The starting design was a nanobody directed at the small ribosomal subunit protein uS9 from Elusimicrobiota.

Target: MGKNEAVRATGRRKNAIAQVRVLPKGEGKITVNAKPVEIYFNGLPHQVRDVRSPLEVIESAKGNDYVVKVIGGGISGQAGAARHAIARALVKVDEKNKKALKAAGFLTRDPRMVERKKSGQPKARKRFQYSKR

Starting nanobody: QVKLQESGGGLVQPGESLTLSCAVSVRLSTVHRMGWYRQAPGKQREMVASIAIDGIAKYLDSVKGRFTVSRDNTKNTVKLQMNSLKPEDTAIYYCNAREYRNNREAEYWGQGTQVTVSS

Here is the predicted structure of the unmutated complex.
């Protein structure tokens, strides 16, 4: 009896890349490169907390297990990449999760970035009647 | 800053019901966990009920089946329905909220509301 329909996602932070596979009917366990997350990060509480933080935002996520593979980057980057991967996977699990995960900053790859510089120099075209601002 | 204000406490007799309410100063959609804690005289503060943004609730074993926590995102409130109250439920009840800001979890507390169940 082997039905395996895992949700998958990729996350990134600088040079680190993480791939996650979500296993249903779990207990909120996270493994990183075949080790429990606490062991992989050598008990460092900041990195472990970062990786687990999407499960604190989405309580139903604690009903799954997570298998993460990370490559590249350093310890902090890998924790961020893993968090990003898990968060993206949780959006695929249920789109309703997106708003809370975005508000927490776990979906930081928003592509929309608009910045406009205000030019104050060229006044040649009008000296006459242009209103304030 | 998240500000929390509890209401609905009071004096009741055993077996009666109370509804506690917590008004929250920000949209609940950014608050990933709301909870109710209580502290009786001489005891440590304990979690009574919590509810996550996805609606999953958890309860202290001794109140399970009698208390129900809910959130109303339209009114930015979280409620605790307390049925079949017992003298041991006497305590100050505190609303608690948790949200992520700046990649850190921030925790906020209300000032508390007294619930007294006379014996």
């Amino acid at each position: 009896m082997g039905k395996n329909e895992a949700v998958r996602a990729t996350g990134r932070r600088k040079n680190a890349i993480a791939q996650v596979r979500v296993l249903p009917k779990g207990e909120g366990k996270i493994t990183v490169n075949a080790k429990p997350v606490e062991i992989y990060f050598n008990g460092l509480p900041h990195q472990v907390r970062d990786v687990r933080s999407p499960l604190e935002v989405i309580e139903s996520a604690k009903g799954n297990d997570y298998v993460v593979k990370v490559i590249g980057g350093g310890i902090s980057g890998q924790a961020g990449a893993a968090r990003h991967a898990i968060a993206r996977a949780l959006v695929k699990v249920d789109e309703k999760n997106k708003k809370a995960l975005k508000a927490a900053g776990f979906l930081t790859r928003d592509p929309r970035m608009v910045e406009r510089k205000k030019s104050g120099q060229p006044k040649a075209r009008k000296r006459f009647q242009y209103s304030k601002r | 800053q998240v500000k929390l204000q509890e209401s609905g406490g009071g004096l009741v007799q055993p077996g009666e019901s109370l509804t506690l309410s917590c008004a929250v100063s920000v949209r609940l959609s950014t608050v990933h966990r709301m909870g109710w804690y209580r502290q009786a005289p001489g005891k440590q503060r304990e979690m009574v009920a919590s509810i996550a943004i996805d609606g999953i609730a958890k309860y202290l074993d001794s109140v399970k089946g009698r208390f129900t926590v809910s959130r109303d995102n339209t009114k930015n409130t979280v409620k605790l329905q307390m049925n079949s109250l017992k003298p041991e439920d006497t305590a100050i009840y505190y609303c608690n909220a948790r949200e992520y800001r700046n990649n850190r979890e921030a925790e906020y507390w209300g000032q508390g509301t007294q619930v007294t169940v006379s014996s």

Residues are numbered sequentially along each chain. Every structure, gain and loss described here was computed rather than measured.

The nanobody sat on a mostly helical surface. Its R33 (CDR1) and K58 (CDR2) formed salt bridges with the target's E59, and its D54 (CDR2) hydrogen-bonded to the target's E59 and S60. From CDR3, Y100 lay against the target's V57, A104 and F106. This design was the first reference, the best so far on which each round was built.

## Round 1

The T30S, Y100W, R104D variant was predicted to bind less strongly than the reference. It had no reliable pose. Positions 30 and 104 had contributed little contact, so one suspect was tryptophan, perhaps too bulky for the hydrophobic patch beneath Y100.

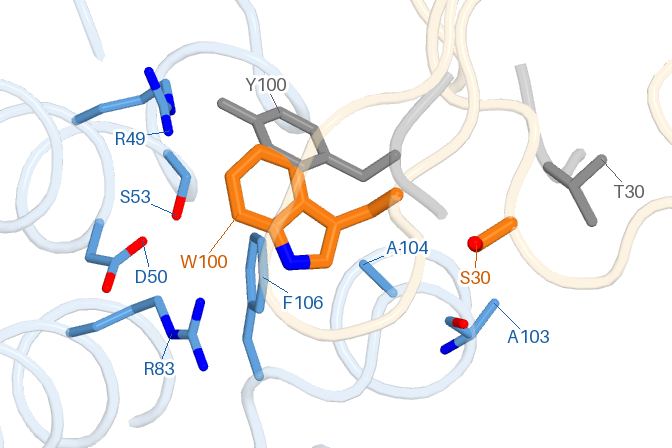
Y100W and T30S near the target's S53, A103 and F106, with old side chains gray, new ones orange and target residues blue. Each close-up shows one of several predicted models, with close polar atoms joined by dashes; the text counts only contacts that most of the models share.

## Round 2

Modeling suggested that I56G with Y100I loosened binding greatly. No dependable placement emerged. Glycine removed the side chain that had rested on the target's E59 and S60, while isoleucine replaced a flat ring with a shorter, branched group.

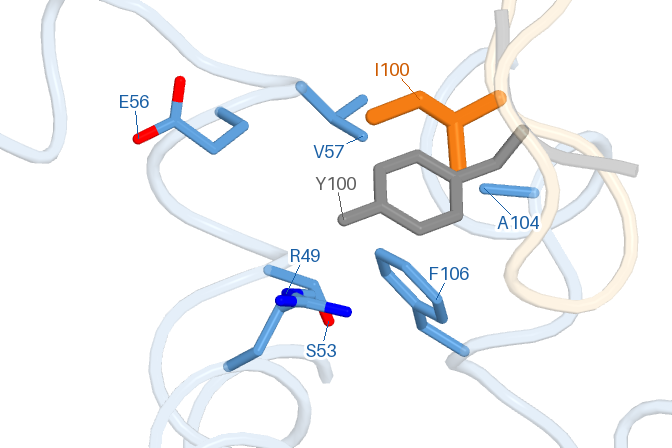
Y100I beside the target's V57, A104 and F106.

## Round 3

For R33H, I53Y and K58N, the prediction was far weaker binding. The pose became uncertain. Both positive partners of the target's E59 had gone, a plausible cause, although tyrosine might also have crowded the target's A100.

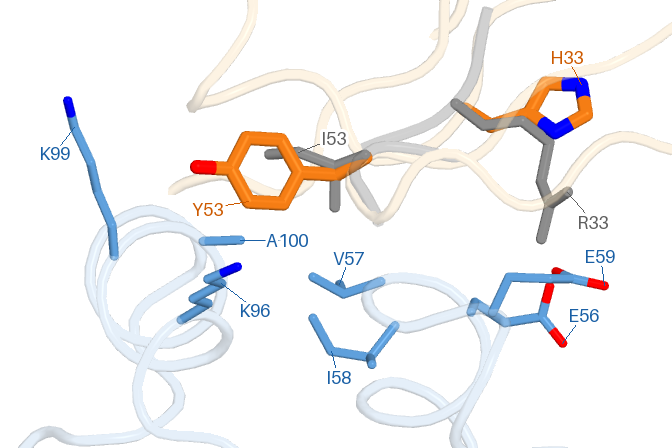
I53Y and R33H, overlaid on the earlier pose, near the target's E59 and A100.

## Round 4

The I53V, N103M variant was expected to bind more strongly and became the reference. Valine kept isoleucine's contact with the target's A100. In CDR3, asparagine had hydrogen-bonded to the target's R83; methionine instead packed against R83, G105, F106 and P111, and its backbone bonded to that of the target's A104. This broader packing seemed the likelier source of the gain.

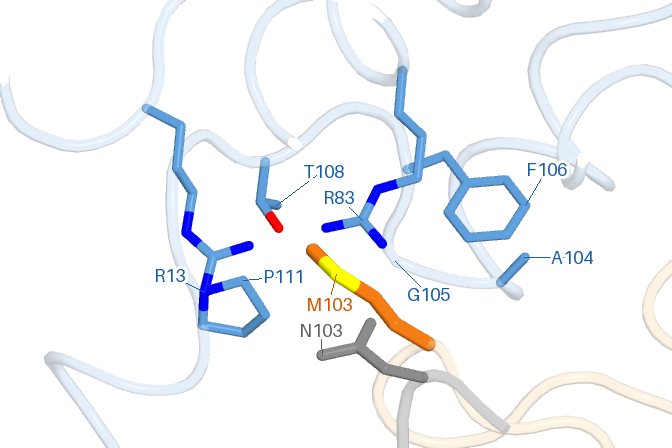
N103M among the target's R83, G105, F106 and P111.

## Round 5

The model indicated that I56H, Y100E and N102Y together weakened binding sharply. The complex could not be placed with confidence. N102 had only grazed the target, but glutamate at 100 put a charge where a ring had covered hydrophobic surface, probably at a cost.

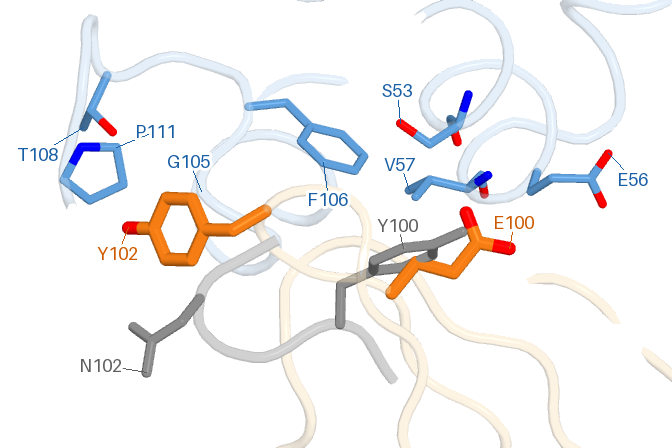
Y100E and N102Y, overlaid on the earlier pose, near the target's V57 and F106.

## Round 6

With R27K, R33T and Y100W, the forecast was much looser binding. No trustworthy pose resulted. Lysine kept a positive charge at 27, previously near the target's K99, but threonine could not supply R33's salt bridge, and tryptophan again may have fitted poorly.

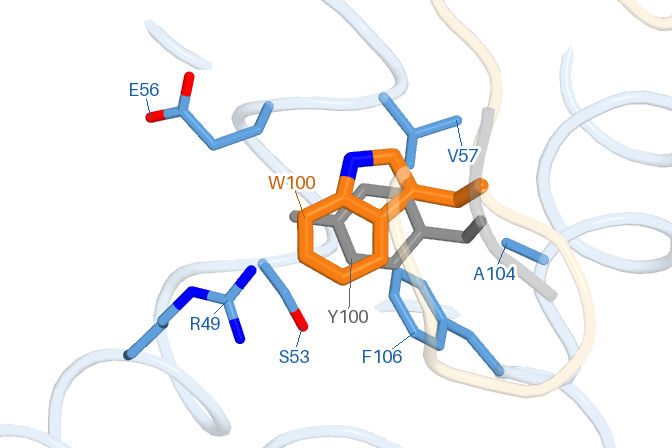
Y100W near the target's S53, V57 and F106.

## Round 7

The D54T, Y100D variant was predicted to bind far less strongly. Its pose was unresolved. It exchanged both the carboxylate bonded to the target's E59 and S60 and the ring over the target's V57 and F106, and either could have mattered.

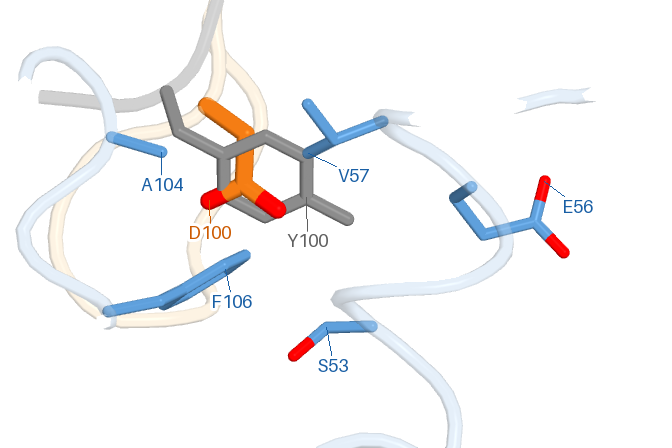
Y100D, overlaid on the earlier pose, beside the target's V57 and F106.

## Round 8

Modeling suggested that Y100T with M103W loosened binding considerably. Without a convincing pose, the explanation stayed tentative: threonine was probably too small to replace the ring, and tryptophan perhaps too large for methionine's place beside the target's R83.

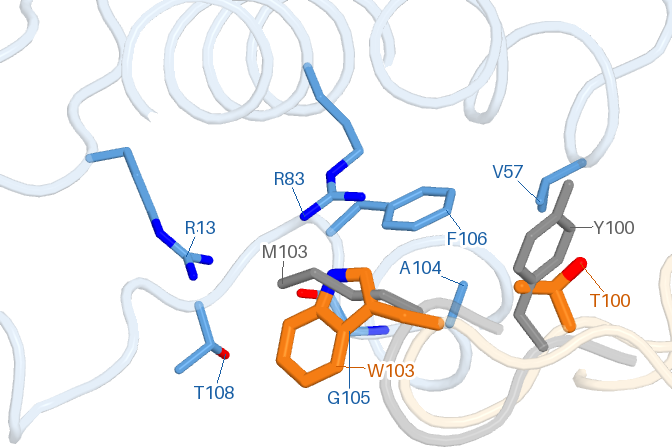
M103W and Y100T near the target's V57, R83 and F106.

## Round 9

For S29D, I56S and M103G, computed binding was far weaker. No settled pose emerged. Aspartate might have suited the target's nearby K99, but the other mutations stripped away two hydrophobic side chains that had packed against the target.

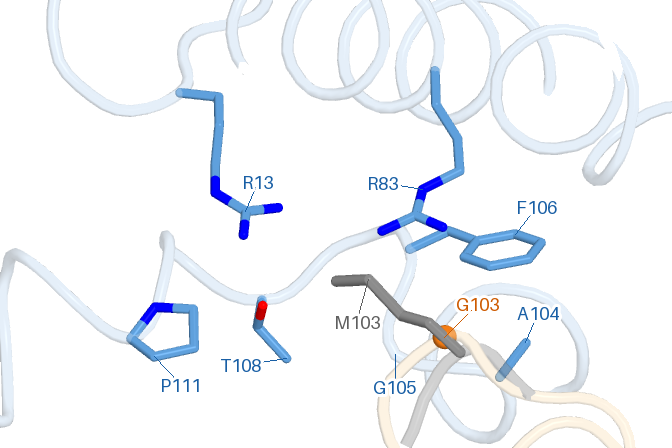
M103G near the target's R83, F106 and P111.

## Round 10

The V53S, I56Y variant was expected to bind less strongly. Serine traded packing on the target's A100 for a hydrogen bond to the target's V57 backbone, while tyrosine retained isoleucine's partners. The binder's R33 gained a hydrogen bond, and its T30 lost touch with the target's A103. The new bonds apparently did not repay the lost packing.

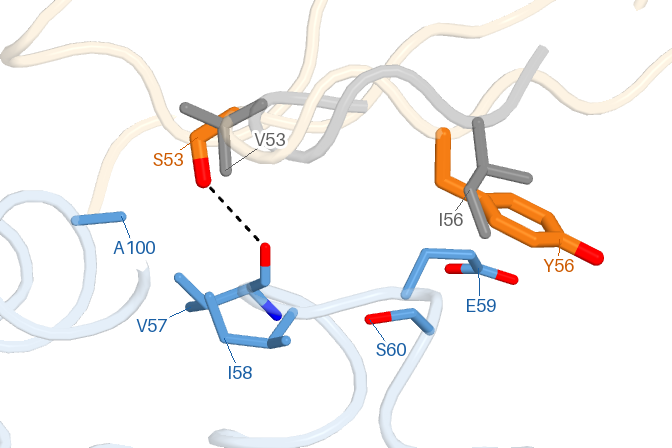
V53S and I56Y beside the target's V57, E59, S60 and A100.

## Round 11

The modeled complex suggested that H32V with M103S loosened binding. Valine still touched the target's V57. Serine kept the backbone bond and the target's P111, but gave up R83, G105 and F106, and the binder's S29 lost the target's K99. Reduced packing was again a plausible cause.

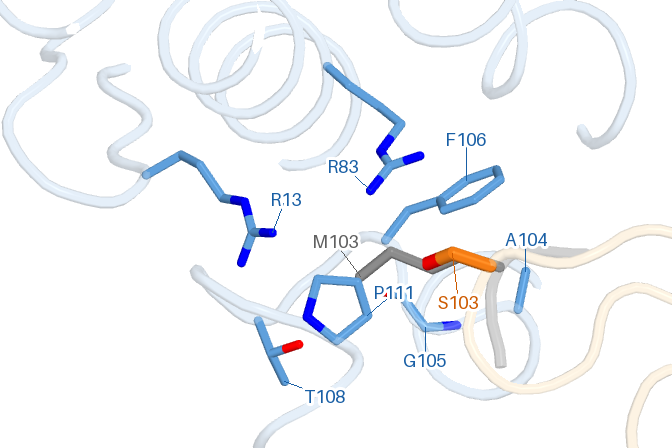
M103S near the target's R83, A104, F106 and P111.

## Round 12

For S29W with E99R, the prediction was much tighter binding, making this the reference. In CDR1, serine had touched only the target's K99; tryptophan covered A103 too, plausibly burying more nonpolar surface. The binder's R27 no longer sat near that lysine's like charge. Binder position 99 made no steady contact before or after, though an indirect contribution remained possible.

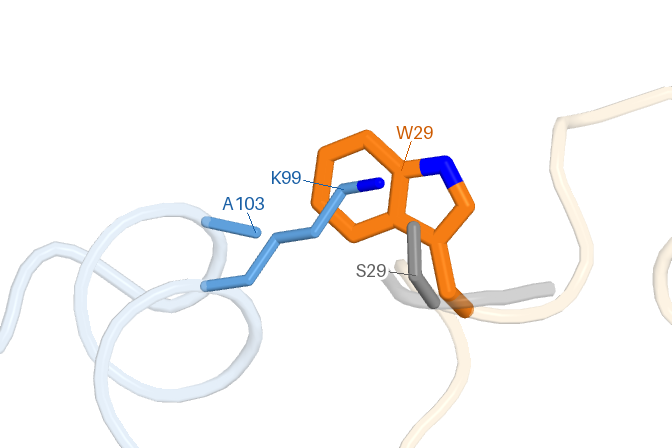
S29W beside the target's K99 and A103.

## Round 13

The G55E, Y100F, M103Y variant was predicted to bind more strongly and was carried forward. Phenylalanine kept tyrosine's contacts and added the target's E56, suggesting that the hydroxyl was dispensable. Y103 retained only the target's R83 and F106, and position 55 still had no steady partner. The binder's W29 lost the target's A103, and its E105 approached the like-charged target E56. The contacts did not readily explain this gain.

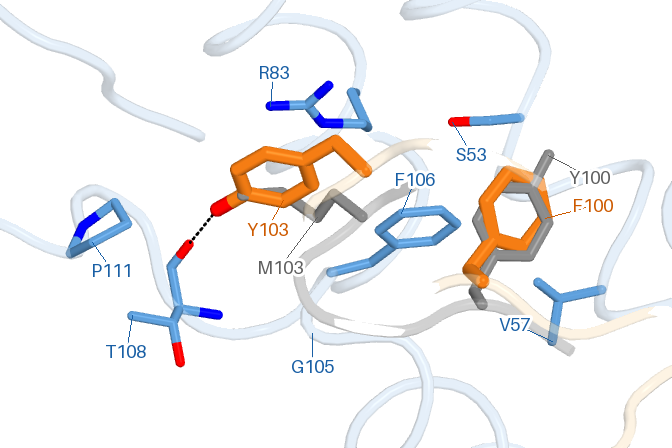
M103Y and Y100F near the target's V57, R83 and F106.

## Round 14

The model indicated that D54M, I56N and Y103L together weakened binding greatly. The pose was unreliable. Methionine could not reproduce aspartate's hydrogen bonds, asparagine made a packing position polar, and leucine removed the ring beside the target's R83.

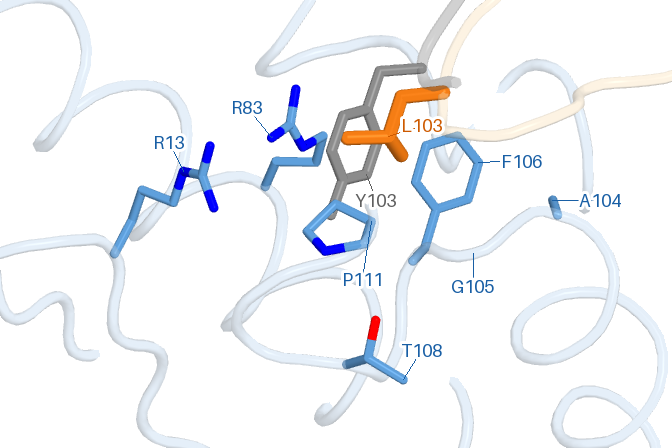
Y103L near the target's R83 and F106.

## Round 15

With D54E and Y103R, expected binding was far looser. The nanobody shifted: glutamate left the target's E59 and S60 for a salt bridge with R109, arginine merely brushed the target's N15, and the binder's R33 lost its salt bridge. The longer acid may have misfitted, or the target's R83 may have repelled the new arginine.

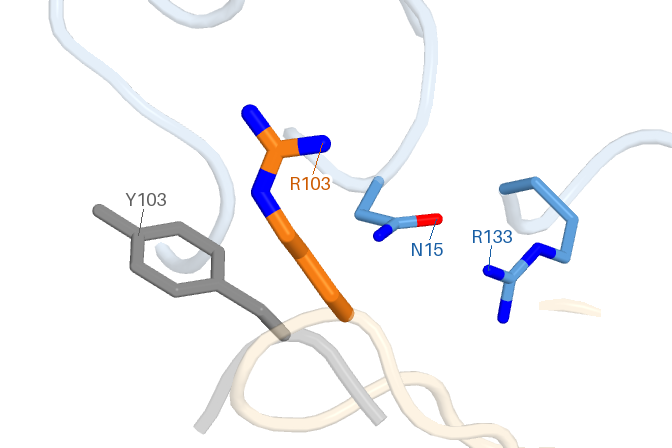
Y103R near the target's N15 and R133, with the old binder overlaid on the new pose.

## Round 16

The H32Y, D54S variant was predicted to bind much less strongly. No credible pose was found. Tyrosine enlarged the residue against the target's V57, and serine probably could not sustain aspartate's hydrogen bonds.

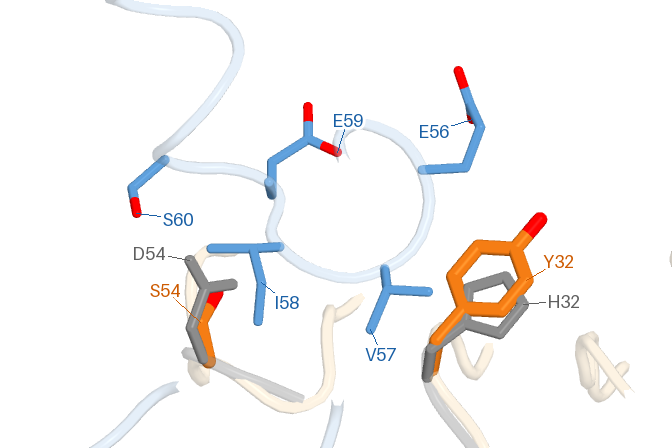
D54S and H32Y, overlaid on the earlier pose, near the target's V57, E59 and S60.

## The final design

The best design came from round 13 and carried S29W, I53V, G55E, E99R, Y100F and N103Y. It had a confidently modeled interface and was predicted to bind far more strongly than the start.

Final nanobody: QVKLQESGGGLVQPGESLTLSCAVSVRLWTVHRMGWYRQAPGKQREMVASIAVDEIAKYLDSVKGRFTVSRDNTKNTVKLQMNSLKPEDTAIYYCNARRFRNYREAEYWGQGTQVTVSS

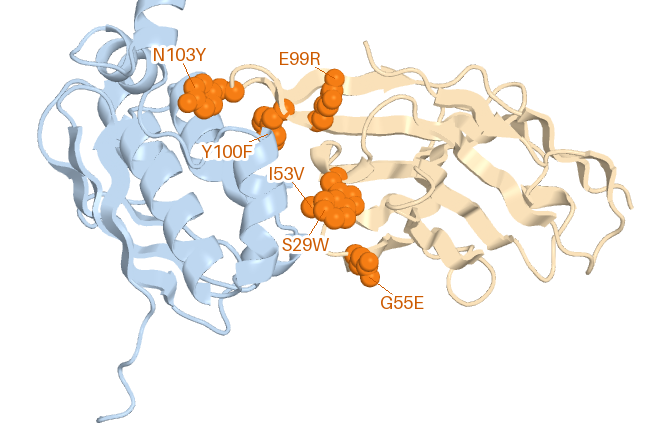
The final complex, with the target pale blue, the binder pale orange and side chains changed from the start as orange spheres.

Because mutations always came in groups, each position's role remained an inference. Around the target's E59 and S60, the predictions favored the binder's short acid D54, the positive R33 and K58, and isoleucine at 56. Elsewhere they favored packing: phenylalanine or tyrosine at 100 over the target's V57, A104 and F106; tyrosine or methionine at 103 against its R83 and F106; a small hydrophobe at 53 on its A100; and tryptophan at 29 on its K99.

They argued against replacing D54, dropping the salt bridges, shrinking 56 or 103 to glycine or serine, placing arginine or tryptophan at 103, or putting an acid, a branched residue or tryptophan at 100.